The starting design was a helical minibinder of 93 residues, set against the DUF488 domain-containing protein of Selenomonas montiformis.

Target sequence: MQHIFLLSAYEITAAAFFQKLKQERTDLVLDIRLNNTSQLCGFTKEKDLSFFVSQLTGAAYIHDLDFAPTKQLLDGYIKEHLPWNEYATAYLKLLNQRHGERLWEERYKKYGSVCLLGTETKKRRSHNEVLLDVLQNGF

Starting binder sequence: NKDRDVILDYFIEFLEKNEELARKFFDALDKDDPEGLKVARETFKEIMEELLKEASKEGFSESMLKVAREFAKDMEEYLKKRRKEAKDDDDDD

In silico complex, binder last:
């Protein structure tokens, strides 16, 4: 069975991030963030993160927008204060519209240990939690 | 490569123990401009100098120290490439 776990790009040091990847024997970091190139991403900006994941841990790094929220949905959650349950439900509907189960089977089932990189903080949940749930419990 | 994995674990642990130096490196890298990338490279060199000194003191073999220097070379090449790319992008409108 596939080992799937979550990491956030926020509220974590680079050292702790890479230590976690080593501890989990990660084969793939799957970045499902809508935005991963802004100054606010810090060490997790795609260019640098892709290099560091490969060099420090040996894992593959892939940014896959098919598993990211749309801008409209994300803005609804972050800027318009859409409640978590409504955001999560809309994100799951989006995954199903995109044929997320088939995409996962085709692209990522071959990896033994997968990190879903999201954007959770102490105050905010992230869509990677929803994806993890359906991968473990069924779409 | 087992030897490289040992060095990478040591490097990550070194960053955890030396939080200020690690933060200086990643903050400088994050500026994503030629001056920031210059500082990032200088800071990485300082990190590796201290790491190699500590590893030697702890009795790492010459073959393991060579692996650590090879890792440092790979990182130096990446940081140089990043700075070259940042300089070229400064000319774009």
């Amino acid at each position: 069975m596939q080992h799937i776990f979550l990491l956030s790009a926020y509220e974590i040091t680079a050292a702790a991030f890479f230590q976690k990847l080593k501890q989990e024997r990660t084969d793939l970091v799957l970045d499902i963030r809508l935005n991963n190139t802004s100054q606010l991403c810090g060490f997790t900006k795609e260019k640098d993160l892709s290099f560091f994941v490969s060099q420090l841990t040996g894992a593959a790094y892939i940014h896959d927008l098919d598993f990211a929220p749309t801008k409209q949905l994300l803005d609804g959650y972050i800027k318009e204060h859409l409640p978590w349950n409504e955001y999560a439900t809309a994100y799951l509907k989006l995954l199903n519209q995109r044929h997320g189960e088939r995409l996962w089977e085709e692209r990522y089932k071959k990896y033994g240990s997968v990190c879903l990189l999201g954007t959770e903080t102490k105050k905010r949940r992230s869509h990677n939690e929803v994806l993890l749930d359906v991968l473990q419990n069924g779409f | 490569n087992k030897d490289r994995d040992v060095i990478l674990d040591y490097f990550i642990e070194f960053l955890e123990k030396n939080e200020e130096l690690a933060r200086k490196f990643f903050d400088a890298l994050d500026k994503d401009d030629p001056e920031g990338l210059k500082v990032a490279r200088e800071t990485f060199k300082e990190i590796m100098e201290e790491l190699l000194k500590e590893a030697s003191k702890e009795g790492f073999s010459e073959s393991m120290l060579k692996v650590a220097r090879e890792f440092a070379k790979d990182m130096e090449e990446y940081l140089k490439k990043r700075r070259k790319e940042a300089k070229d992008d400064d000319d774009d409108d």

All structures and outcomes described here were computed, and none was confirmed by experiment.

Helices 1, 2 and 4 of the binder covered a largely hydrophobic patch. Binder Leu8, Phe11 and Phe71 gathered around target Leu56, while Ile12 lay against the target helix bearing Ala15 and Phe18. Binder Phe25, Phe26, Leu29 and Met75 converged on target Phe52. Polar contacts ringed this core: binder Arg4 hydrogen-bonded to target Gln55, binder Asp5 and Asp9 paired with target Lys22, binder Asp30 with target Lys45, and binder Tyr78 and Arg82 both engaged target Asp48.

## Variant 1: positions 32 and 85

Binder Asp32 to Glu, in the loop after helix 2, and Glu85 to Thr, in helix 4, gave an interface predicted to be more stable. Asp32 had only grazed target Lys45, whereas the longer glutamate lay against it and formed a salt bridge. Thr85 met target Thr37, where Glu85 had found no lasting partner. The binder also shifted, gaining a backbone hydrogen bond between its Arg83 and target Lys47, although its Arg82 drew near the positive target Lys45. Both edits were carried forward.

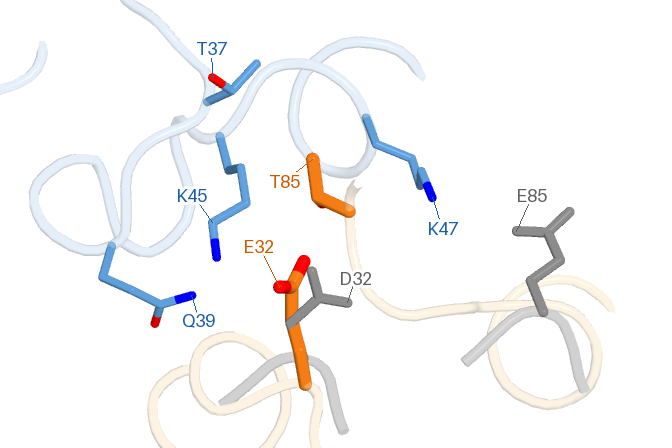
Asp32 to Glu and Glu85 to Thr, with old side chains in gray, new ones in orange, and target Thr37, Gln39, Lys45 and Lys47 in blue. These views use one predicted model apiece and draw its polar contacts as dashes; the text goes by what most predictions agree on, which may be fewer bonds.

## Variant 2: position 32

The reversal of binder Glu32 to Asp diminished predicted affinity relative to the best design so far. Aspartate kept the salt bridge with target Lys45 but no longer rested against that residue, and the bond from binder Arg83 to target Lys47 disappeared. Since the charge was the same, glutamate's extra reach probably mattered in this setting. Glu32 stayed.

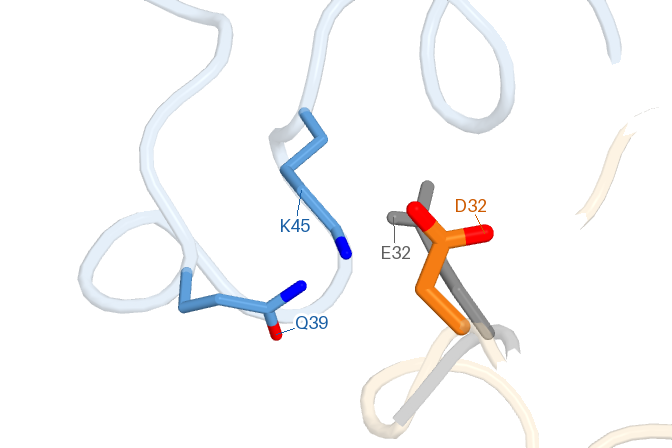
Glu32 to Asp beside target Gln39 and Lys45.

## Variant 3: positions 30 and 74

After binder Asp30 to Phe and Asp74 to Asn, modelled binding deteriorated sharply. Asp30, in helix 2, had sat against target Gly42 and made backbone hydrogen bonds with target Gln39 and Lys45; Asp74, in helix 4, had been peripheral. The variant could not be placed reliably on the target and was dropped. A phenyl ring may have been too bulky so close to the target loop, but the edits were not tested separately.

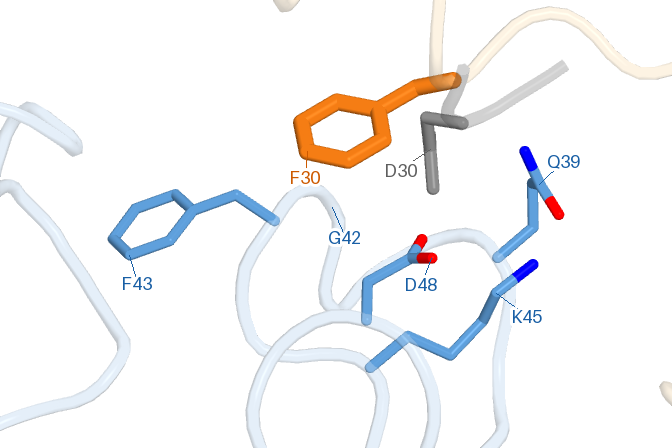
Asp30 to Phe with target Gln39, Gly42, Phe43, Lys45 and Asp48.

## Variant 4: positions 16, 26 and 91

Binder Glu16 to Leu, Phe26 to Leu and Asp91 to Pro were together predicted to disfavor complex formation strongly. In helix 2, Phe26 had nestled among target Ala14, Phe43 and Phe52, whereas leucine merely brushed the first two. Leu16 in helix 1 gained contact with target Ala15, and Pro91 in the tail with target Leu40. These outlying gains plausibly could not repay a gap in the aromatic core, and none of the edits was kept.

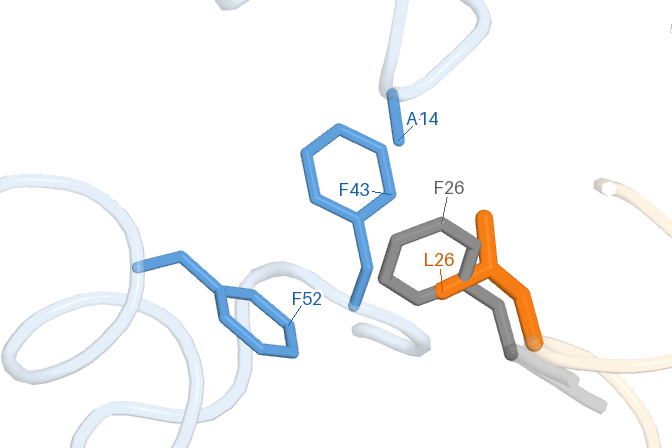
Phe26 to Leu among target Ala14, Phe43 and Phe52.

## Variant 5: positions 82 and 88

The variant with binder Arg82 to Glu and Asp88 to Gly, both in helix 4, performed far worse in prediction than the best design so far. Arg82 had leaned on target Lys47 and formed a salt bridge with target Asp48. Glutamate lost the bridge and scarcely reached the lysine, and the binder moved. Charge reversal was a likely cause, although glycine, replacing an aspartate at the very fringe of the interface, may also have loosened the helix. Both edits were discarded.

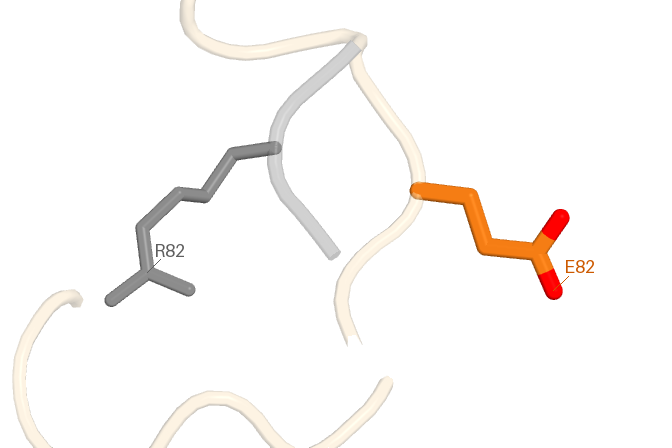
Arg82 to Glu, with the old binder superimposed on the new pose.

## Variant 6: positions 71 and 82

Following binder Phe71 to Leu and Arg82 to Ser, in helix 4, the modelled complex showed severely impaired binding. Leu71 no longer held target Leu56, and Ser82 could not supply the salt bridge to target Asp48. Neighboring binder Arg83 took over that bridge without rescuing the variant, which was set aside. Either the lost ring or the exact placement of the positive charge could have been decisive.

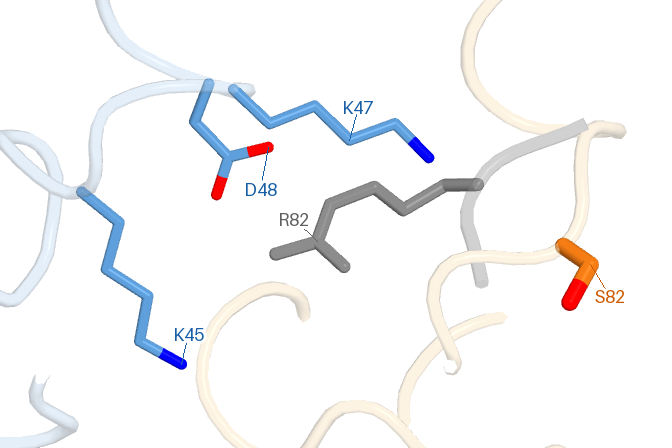
Arg82 to Ser near target Lys45, Lys47 and Asp48.

## Variant 7: position 29

With binder Leu29 to Glu, in helix 2, the computed interface was much less stable. Leucine had lain against target Asp48 and Phe52. Glutamate still touched the ring, but set its negative charge beside the aspartate. The pose changed, and binder Tyr78 lost its hydrogen bond to the backbone of target Lys47. Repulsion and the cost of partly burying a carboxylate were the probable reasons, and Leu29 was retained.

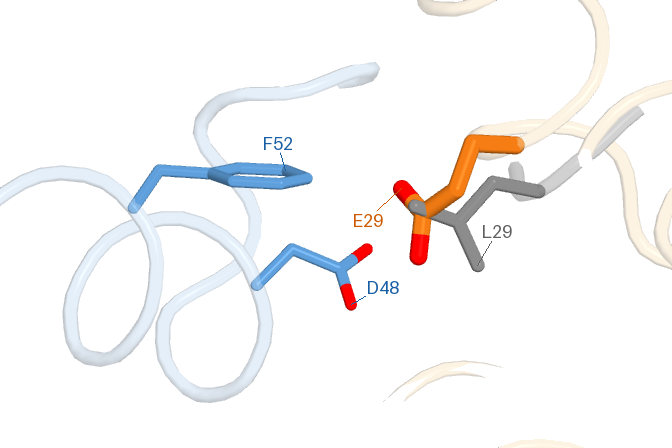
Leu29 to Glu next to target Asp48 and Phe52.

## Variant 8: position 30

Binder Asp30 to Ala improved predicted affinity over the best design so far. Alanine gave up the salt bridge with target Lys45, yet preserved the backbone hydrogen bonds to target Gln39 and Lys45 and the fit against target Gly42. Binder Tyr78 also settled against target Asp48. The position apparently needed a close backbone approach more than a charge: alanine is small, suits a helix and sheds water easily, and binder Glu32 already offered the lysine a partner. The edit was carried forward.

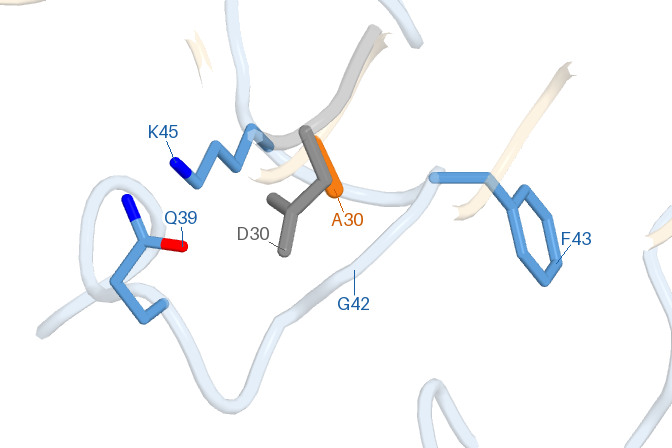
Asp30 to Ala with target Gln39, Gly42, Phe43 and Lys45.

## Variant 9: positions 36, 75 and 78

After binder Gly36 to Ser, Met75 to Ile and Tyr78 to His, predicted binding remained comparable. Position 36, in helix 3, had no persistent target contact. In helix 4, Ile75 kept methionine's contacts with target Phe51 and Phe52 and added target Gln55. His78 still hydrogen-bonded to target Asp48 and touched target Phe51, but lost tyrosine's bonds to the target backbone. A gain and a loss may have cancelled, and the variant was not adopted.

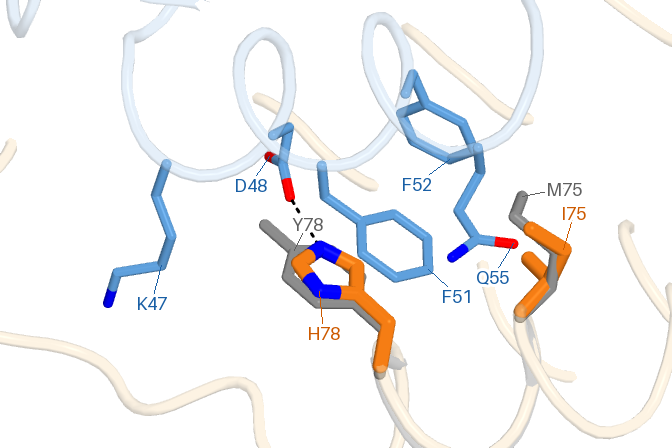
Tyr78 to His and Met75 to Ile with target Lys47, Asp48, Phe51, Phe52 and Gln55.

## Variant 10: positions 5, 74 and 75

Binder Asp5 to Ser, Asp74 to Ala and Met75 to Ile were predicted to favor complex formation. Ile75 again reached target Gln55 as well as Phe51 and Phe52. Before and after, position 5 only skimmed target Lys22, and position 74 target Phe51 and Gln55. Broader packing or the removal of poorly paired charges could have helped, though no single edit could be credited. The gain came even as binder Glu32 loosened against target Lys45 and approached the negative target Asp48. This became the best design so far.

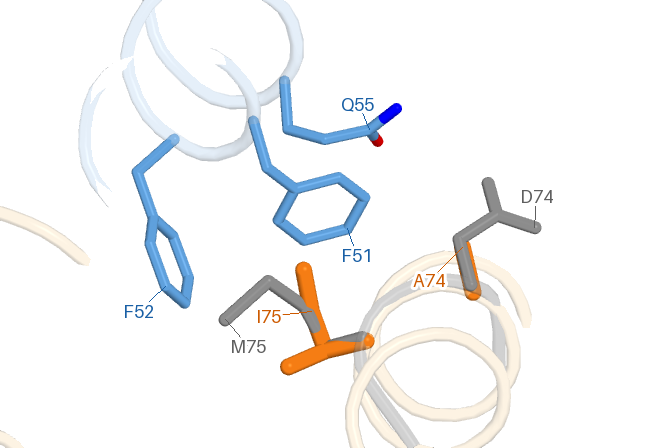
Met75 to Ile and Asp74 to Ala facing target Phe51, Phe52 and Gln55.

## Variant 11: positions 4, 9 and 78

A variant combining binder Arg4 to Lys, Asp9 to Thr and Tyr78 to His was computed to perform worse than the best design so far. In helix 1, Lys4 lost arginine's hydrogen bond to target Gln55, and the neutral Thr9 lost the salt bridge to target Lys22. His78 missed the backbone of target Lys47. Each edit removed a polar link, so any could have contributed, and none was kept.

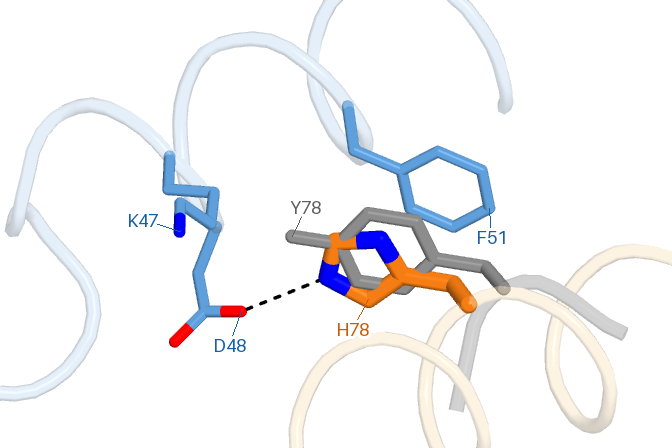
Tyr78 to His with target Lys47, Asp48 and Phe51.

## Variant 12: positions 9, 28 and 78

Following binder Asp9 to Thr, Ala28 to Gly and Tyr78 to His, the complex showed impaired binding in the model. The links to target Lys22 and the backbone of target Lys47 were again lost, and a new bond from binder Arg4 to the backbone of target Gln55 did not appear to make up for them. Position 28 had no regular target partner, although glycine may have made helix 2 more flexible. The variant was dropped.

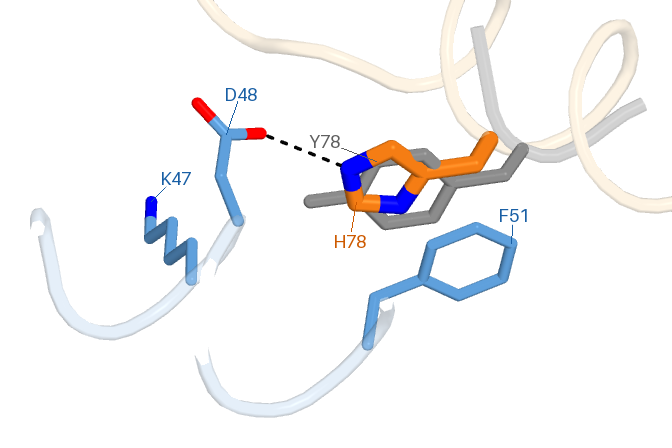
Target Lys47, Asp48 and Phe51 around the binder's Tyr78 to His edit.

## Variant 13: positions 9, 33 and 78

Binder Asp9 to Thr, Asp33 to Thr and Tyr78 to His left the predicted interface less stable. Loop position 33 did not engage the target with either side chain, while Thr9 and His78 gave up the same polar links as before. Suspicion therefore fell on those recurring edits, and the best design so far was unchanged.

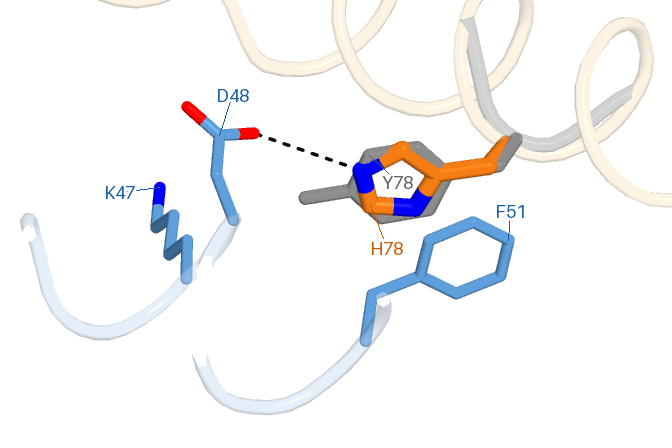
Tyr78 to His beside target Lys47, Asp48 and Phe51.

## Variant 14: position 78

On its own, binder Tyr78 to His lowered expected affinity. Histidine preserved the hydrogen bond to target Asp48 and the contact with target Phe51, but was probably too short to reach the backbone of target Lys47 as tyrosine's hydroxyl had. Binder Ile75 also lost touch with target Gln55. That contact had been present in variant 9, where the arrival of Ile75 may have masked the cost of histidine. Tyr78 stayed.

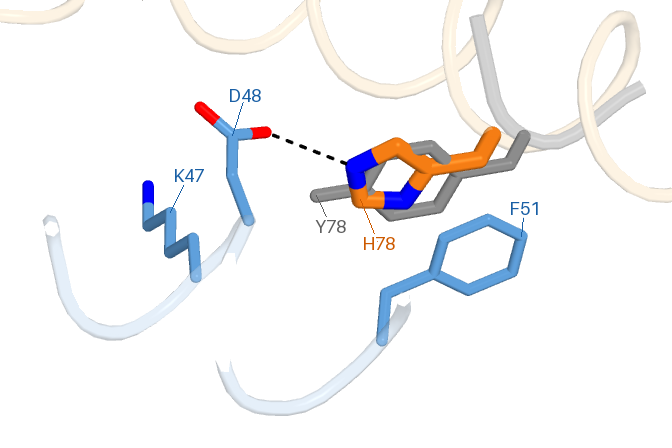
The lone edit Tyr78 to His with target Lys47, Asp48 and Phe51.

## Variant 15: positions 9 and 78

With binder Asp9 to Thr and Tyr78 to His, computed binding deteriorated greatly. The salt bridge to target Lys22 vanished along with the bond to the backbone of target Lys47, and comparison with histidine alone suggested that Asp9 made its own contribution. Its size was uncertain, because variants 11 to 13 carried both edits and suffered less, a difference the contacts did not explain. Neither edit was kept.

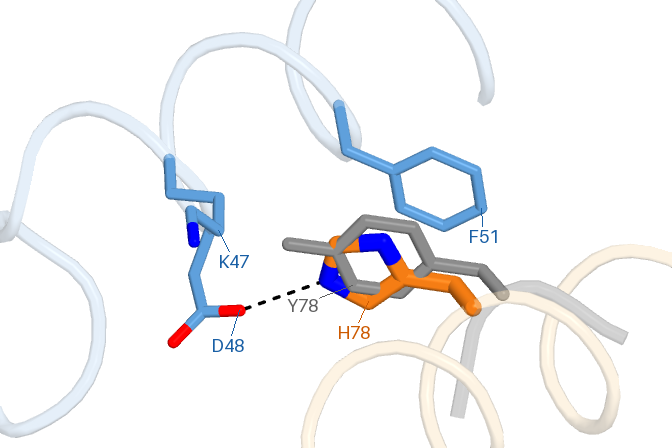
Tyr78 to His facing target Lys47, Asp48 and Phe51.

## Variant 16: positions 26, 29 and 30

Binder Phe26 to Leu, Leu29 to Lys and Ala30 to Pro were predicted to weigh heavily against complex formation. The original residues had joined helix 2 to target Phe43, Phe52 and the loop around Gly42. No trustworthy arrangement emerged for the variant, so its contacts were unknown. Losing a ring, placing a charge at the core or distorting the helix with proline could each have done harm, and all were discarded.

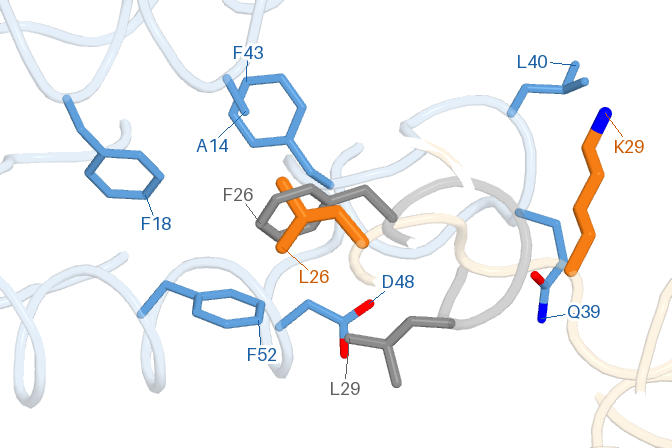
Phe26 to Leu and Leu29 to Lys among target residues including Ala14, Phe43, Asp48 and Phe52.

## Variant 17: position 67

The binder with Val67 to Ala performed on par with the best design so far in prediction. Neither side chain at this helix 4 position made lasting contact with the target, which probably explained the tolerance. Elsewhere, target Lys22 merely exchanged packing against binder Ile12 for binder Asp9. The edit was not carried forward.

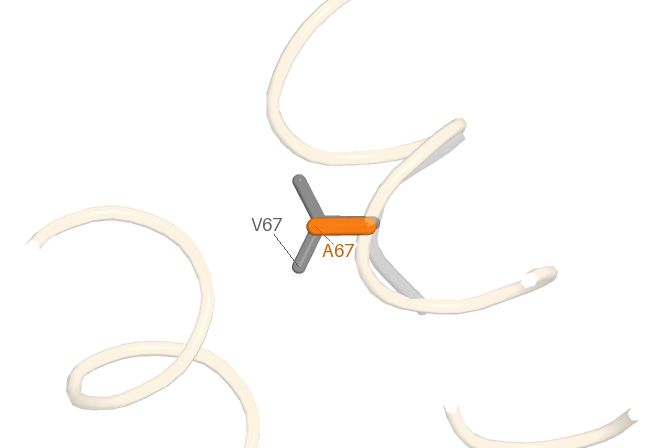
Val67 to Ala in the binder.

## The resulting design

The best design overall was variant 10, predicted to bind far better than the start. It carried Asp5 to Ser, Asp30 to Ala, Asp32 to Glu, Asp74 to Ala, Met75 to Ile and Glu85 to Thr.

Final binder sequence: NKDRSVILDYFIEFLEKNEELARKFFDALAKEDPEGLKVARETFKEIMEELLKEASKEGFSESMLKVAREFAKAIEEYLKKRRKTAKDDDDDD

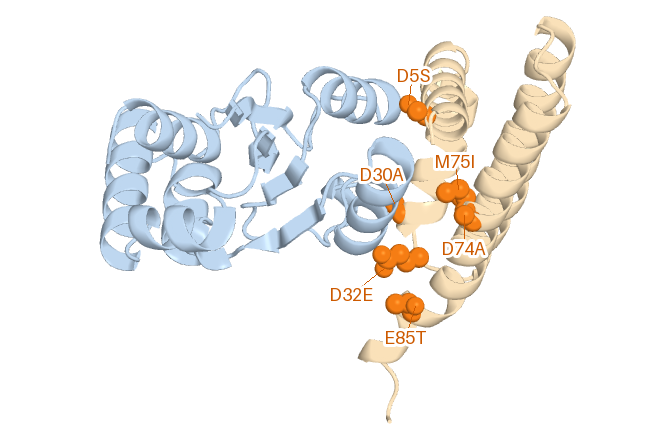
The whole final complex, with the target in pale blue, the binder in pale orange and side chains that differ from the start as orange spheres.

## What the target asked of a binder

The predictions favored a well-filled hydrophobic core. Binder Phe25, Phe26, Leu29 and Ile75 surrounded target Phe52, binder Leu8, Phe11 and Phe71 covered target Leu56, and binder Ile12 met target Phe18. Several of these were never varied, so their importance rested on contacts alone. Beside the target loop, alanine was preferred at binder position 30, and glutamate over aspartate at 32, opposite target Lys45.

At the rim, the predictions favored tyrosine at binder position 78, spanning target Asp48 and the Lys47 backbone. Less directly, they supported arginine at 82 for target Asp48 and an acid at 9 for target Lys22. They argued against an acid at binder position 29 and histidine at 78. On the weaker evidence of combined edits, they also discouraged shrinking the rings at 26 or 71, removing the positive charge at 82, and placing a bulky residue or proline at 30.